The target is the co-chaperone protein HscB homolog from Neisseria meningitidis serogroup C / serotype 2a.

Target sequence: MSQYFTLFRIEPAFDIDTENLEQTYRALAARFHPDKFASASAFEQKQAVMMSSTINDAYRTLKNPIDRAAYLLKTSGIDADAPEHTAFAPEFLMQQMEWRETLMEARAGNDLESLKNLDNEIRDEQEKLFCGLKQSFARQDYDTAAQQVRQGRFLDKLRNEISSAL

Starting minibinder sequence: SEDEEEERRMLRNLKRYIRRYKEDIEENELEKEFARQFLIYLKEAGYDRAYNIIRDELPDDLFDEIMKGYLQ

Predicted structure:
């Protein structure tokens, strides 16, 4: 049973309504906010804090497509983050190195235009990856989905690095 | 020549990459696996110069950890 999806009253799936997710999050966060329990028993206050923490963890996980995919795989018995035998394709390794080289050159030169162009290129690759994840889950191809989650981790990481350099 | 200058630039950039990402490789298991697979690719594809640069820029104990089981 997928605890996080159940908490948000949505069916476990990769392709979800993120506007509905956000609306549900706001309602749950308001309902279980510790301020609502100031006059409650110590036991009830502790339960409210635990529920609020769970709501926040679930929202953070389900909001991000890669974390959502990893969570779905985990409930199917697959740890996408395990250092297992799934090799990266040479094309992926070389693409990652090319992007890292571009990033380092742009940072050294304080070239904000190159940083923005790189971010846009990686965002476009993220969108392709998300479409691929949707297809993989629809076909129950969890081995491919795990590989895509691992690739997505690197795309997220590079975009975070670019964001911190801007 | 122009080709020789481009190769020198590539090698300098590779050194910079390893120095920049060494901390990430030490702290992040996904980055360790990426570095491992990249080193294995370089060695098996015959890119010895690039392989040696990465090996030389990594601390010995980190390199040994990353390549555990491959070089034995």

All structures and effects on binding described here are computed predictions, not measurements.

The first candidate carries Arg16Ala in helix 1 of the binder, where the arginine only grazes the target's Met104. The mutation is predicted to be harmless but no help, so the starting design remains the incumbent. Alanine grazes the same methionine, suggesting that the long side chain contributes little in this pose.

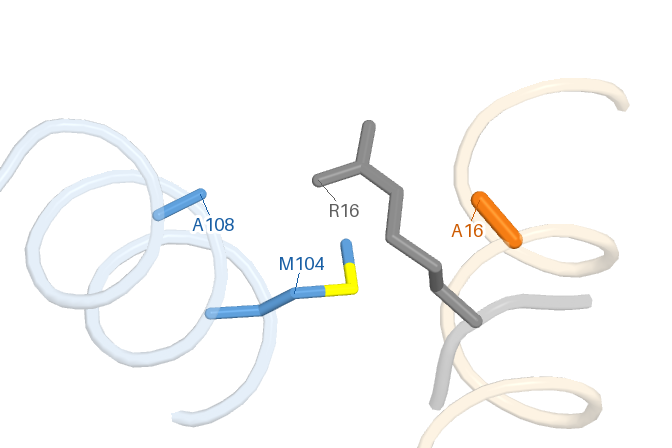
Arg16Ala near target Met104 and Ala108, with the old side chain in gray, the new one in orange and target residues in blue. Only one of the repeated predictions is pictured each time, with dashes for its possible hydrogen bonds; a bond that most other predictions lack is treated as absent in the text.

Phe34Leu/Ile40Leu changes helix 2. Phe34 rests against target Phe88, Leu93, Gln96 and Phe154, while Ile40 has no lasting contact. This candidate is predicted to bind better and becomes the incumbent. Leu34 keeps Gln96 and Phe154 and adds target Arg100, while the binder's Phe38 picks up Leu93. A smaller hydrophobic residue at 34 may let the helix settle more comfortably, although the two mutations are not tested separately.

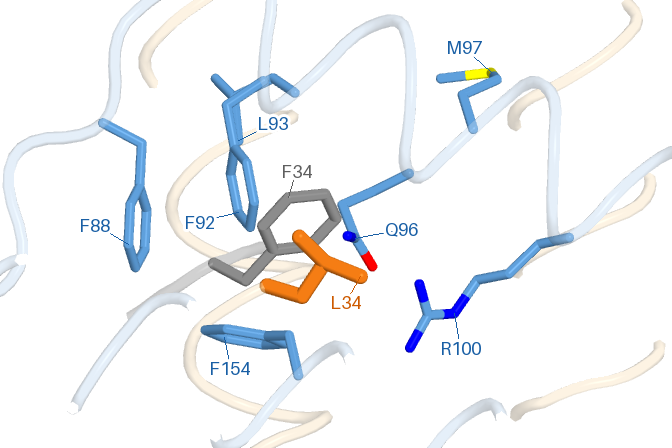
Phe34Leu among target Phe88, Leu93, Gln96, Arg100 and Phe154.

Asn13Gly/Leu30Asp replaces an asparagine that brushes target Met97 and Glu101, and a helix 2 leucine lying against target Arg153, Phe154 and Lys157. The pair is predicted to bind worse and is dropped. Gly13 stays marginal, and Asp30 retains only Phe154. Putting a short, charged side chain on a largely nonpolar surface is a plausible cost.

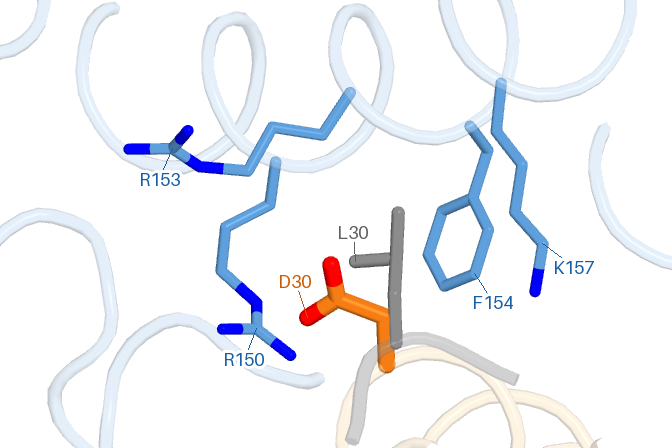
Leu30Asp beside target Arg150, Arg153, Phe154 and Lys157.

Leu30Trp/Glu31Asp alters the same leucine and its neighbor, which forms salt bridges with target Arg100 and Lys157 but sits near the like-charged Glu161. Tighter binding is predicted, and both mutations are carried forward. The pose shifts, with Trp30 spanning target Gln96, Arg100, Phe154, Lys157 and Leu158 and hydrogen bonding to the Phe154 backbone. Asp31 keeps the Arg100 bridge and is clear of Glu161. Both the broad indole ring and reduced repulsion could contribute.

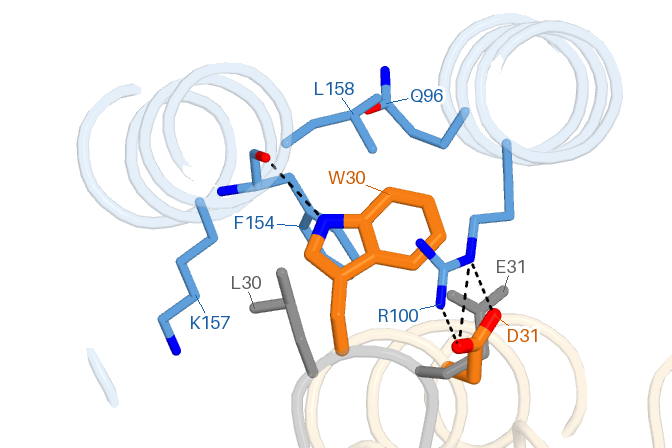
Leu30Trp/Glu31Asp with target Gln96, Arg100, Phe154, Lys157 and Leu158, the old binder laid onto the new pose.

Farther along helix 2, Glu44Arg replaces a glutamate that hydrogen bonds to the backbone of target Ala87. Predicted binding is about the same, and the incumbent stays. Arginine bonds to target Thr86 instead, apparently trading one polar contact with this loop for another.

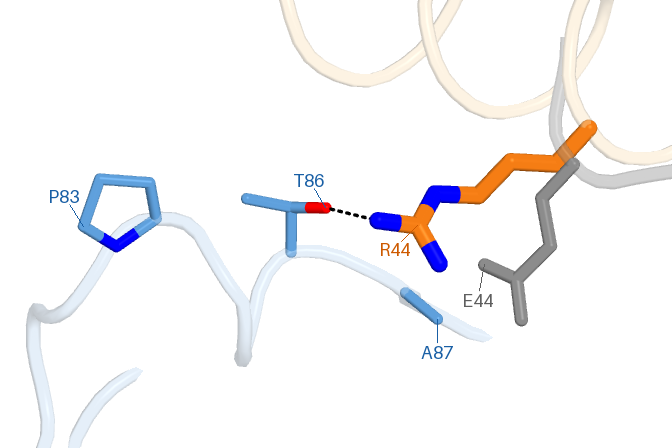
Glu44Arg near target Pro83, Thr86 and Ala87.

Met10Leu changes a helix 1 residue that leans on target Pro90. The candidate is predicted to bind slightly more tightly and takes over as the incumbent. Leucine touches both Pro90 and target Met94, so its branched shape probably fits this hydrophobic patch a little better.

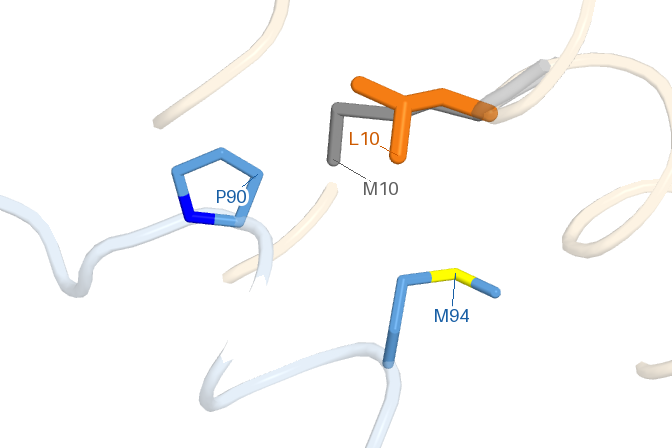
Met10Leu beside target Pro90 and Met94.

Glu27Phe/Trp30Asn replaces a helix 1 glutamate with no steady partner, along with the tryptophan lodged between the target's Arg100 and Phe154. The combination is predicted to be harmful and is set aside. Phe27 finds no partner either, while Asn30 touches target Lys157 and hydrogen bonds to Glu161. Lost ring packing, an exposed phenylalanine or both may be responsible.

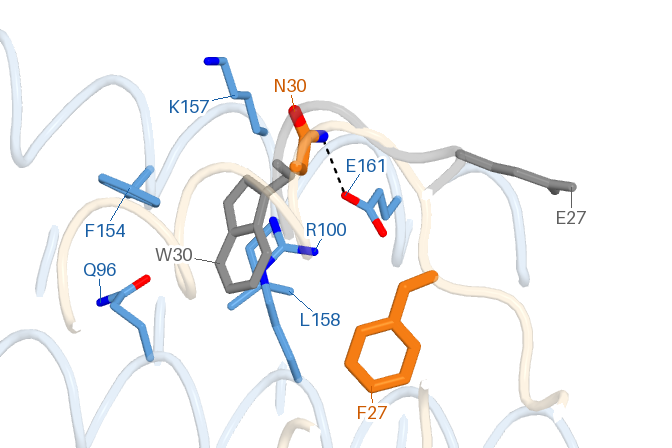
Glu27Phe/Trp30Asn with target Gln96, Arg100, Phe154, Lys157, Leu158 and Glu161.

Asn13Gly now comes alone, removing a side chain that in the incumbent contacts target Met94. It is predicted to be harmless, with no gain, and is not kept. Glycine only skims target Met97, so the asparagine's contact seems dispensable.

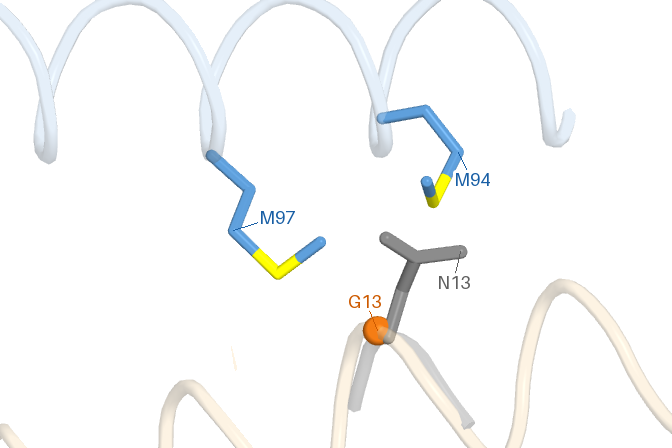
Asn13Gly near target Met94 and Met97.

Trp30Asn/Glu44Arg swaps out the tryptophan, with its broad contacts around target Phe154, and a glutamate that now hardly reaches target Ala87. This candidate is predicted to bind about as well as the incumbent, which stays. Asn30 again meets target Lys157 and Glu161, Arg44 rests on Ala87, and the binder's Asn28 gains a hydrogen bond to Glu161. These contacts may offset the missing ring, though they do not clearly explain why the two Asn30 candidates differ.

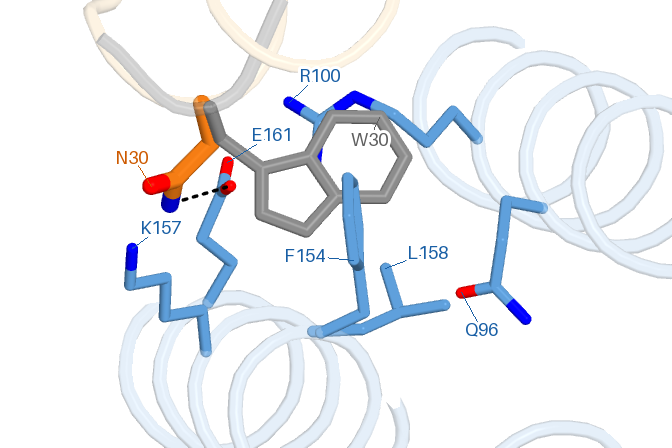
Trp30Asn among target Gln96, Arg100, Phe154, Lys157, Leu158 and Glu161.

Asp31Glu/Leu34Phe restores two starting residues. Asp31 pairs with target Arg100, and Leu34 sits against target Leu93, Gln96, Met97 and Phe154. The candidate is predicted to bind far more weakly and is discarded. Both replacements keep those partners, and Glu31 adds target Lys157, but the pose shifts and binder Leu10 and Asn13 lose target Pro90 and Met94, respectively. The extra bulk may seat the binder less well, although neither mutation can be blamed alone.

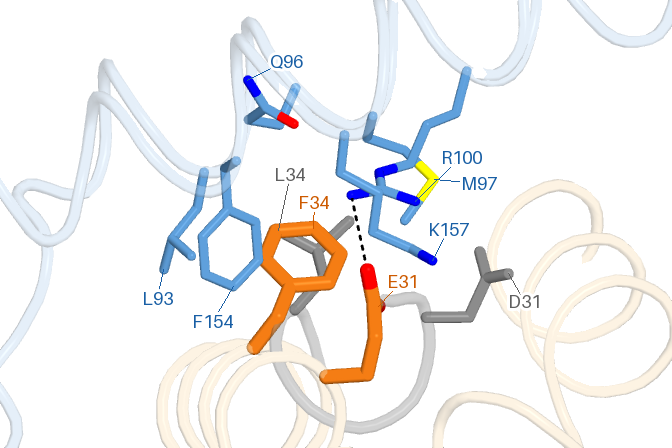
Asp31Glu/Leu34Phe with target Leu93, Gln96, Met97, Arg100, Phe154 and Lys157.

In helix 1, Tyr21Arg/Asp24Tyr changes two residues that touch target Met104, with Tyr21 also reaching Glu101. The pair is predicted to be neutral and is not adopted. The new residues keep these contacts, and Arg21 hydrogen bonds to the backbone of target Arg100 while approaching its positive charge. The binder's Trp30 loses target Gln96 and Arg100, so gains and losses may cancel.

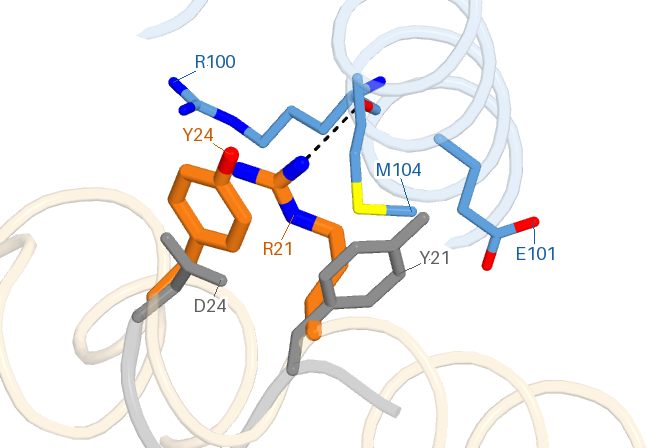
Tyr21Arg/Asp24Tyr beside target Arg100, Glu101 and Met104.

Gln37Trp/Phe38Val acts on helix 2, where Gln37 contacts target Phe88 and Leu93, and Phe38 covers target Leu93, Met94 and Met97. Weaker binding is predicted, leaving the incumbent in place. Trp37 reaches target Thr86, Phe88, Arg150 and Phe154, but Val38 gives up Met94. Thinner coverage of the methionine patch may outweigh the new contacts, or the added ring may disturb nearby packing.

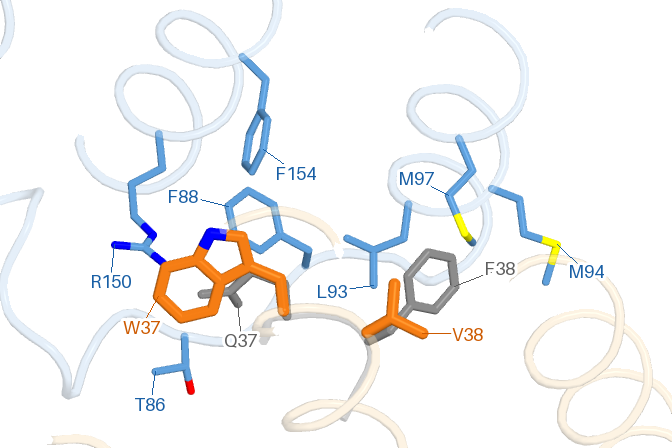
Gln37Trp/Phe38Val among target Thr86, Phe88, Leu93, Met94, Met97, Arg150 and Phe154.

Trp30Asp, on its own, replaces the ring that spans target Gln96, Arg100, Phe154, Lys157 and Leu158. It is predicted to bind far worse and is rejected. Aspartate keeps only Lys157, forming a salt bridge that appears unable to make up for the lost packing and backbone hydrogen bond.

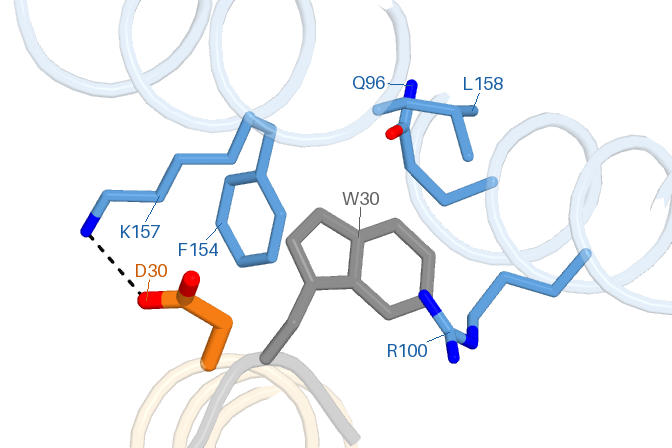
Trp30Asp with target Gln96, Arg100, Phe154, Lys157 and Leu158.

Asp24Met puts a hydrophobic side chain where aspartate touches target Met104. The mutation is predicted to be harmful, so Asp24 stays. Methionine finds no additional partner, while the binder's Trp30 loses target Gln96, Arg100 and the hydrogen bond to Phe154. The cost may be indirect, perhaps through that bond, since Tyr21Arg/Asp24Tyr loses the same packing without a net penalty.

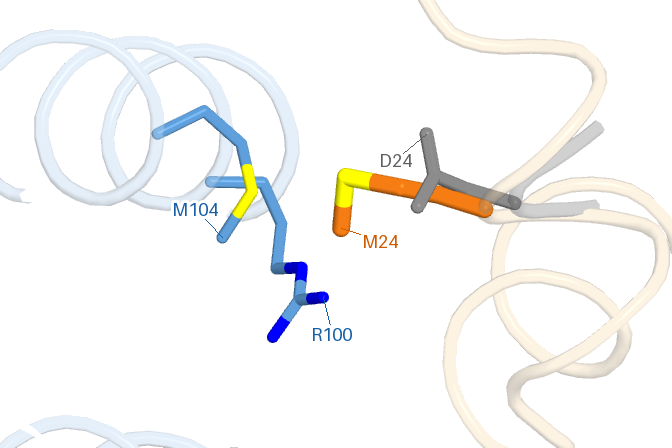
Asp24Met near target Arg100 and Met104.

Trp30Leu returns the starting residue to the site where the indole lies against target Phe154 and bonds to its backbone. This candidate is predicted to bind far more weakly and is not kept. Leucine touches target Arg100, Phe154 and Leu158, but misses Gln96 and Lys157 and has no side-chain hydrogen bond donor. Hydrophobicity alone seems insufficient here, at least alongside the binder's Asp31.

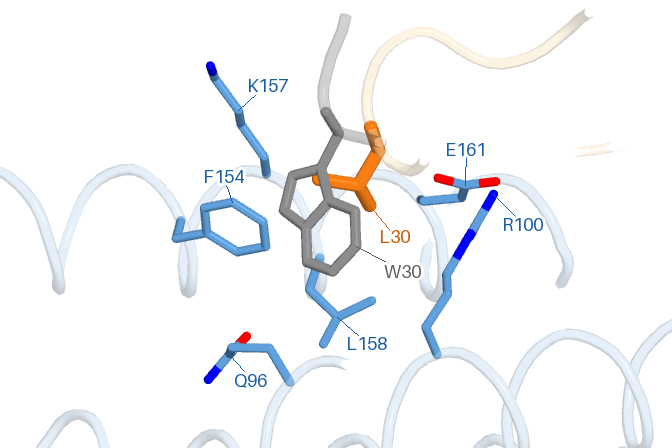
Trp30Leu among target Gln96, Arg100, Phe154, Lys157, Leu158 and Glu161.

The best design overall carries Met10Leu/Leu30Trp/Glu31Asp/Phe34Leu/Ile40Leu. It is predicted to bind far better than the starting design, and its interface is modelled with confidence.

Final sequence: SEDEEEERRLLRNLKRYIRRYKEDIEENEWDKELARQFLLYLKEAGYDRAYNIIRDELPDDLFDEIMKGYLQ

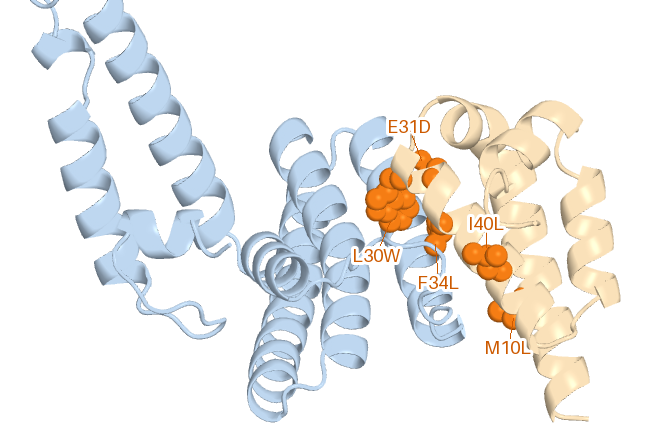
The whole final complex, with the target in pale blue, the binder in pale orange and side chains that differ from the start as orange spheres.

The predictions favor tryptophan at binder position 30, where it spans the target's Gln96, Arg100, Phe154, Lys157 and Leu158 and bonds to the backbone. Nearby they favor a compact pair, with Asp31 bridging to target Arg100 and Leu34 lying against target Leu93, Met97 and Phe154. Hydrophobic binder residues at 10 and 38 cover the target's patch from Pro90 to Met97, with leucine slightly preferred over methionine at 10. Binder positions 13, 16 and 44 tolerate the single mutations tried.

The predictions argue most strongly against leucine or aspartate at binder position 30 and against enlarging 31 and 34 together. They also disfavor Asp24Met and Gln37Trp/Phe38Val, while asparagine at 30 breaks even in only one of its two pairings. An added salt bridge or hydrophobic group is not expected to improve binding if it costs the contacts around the binder's Trp30.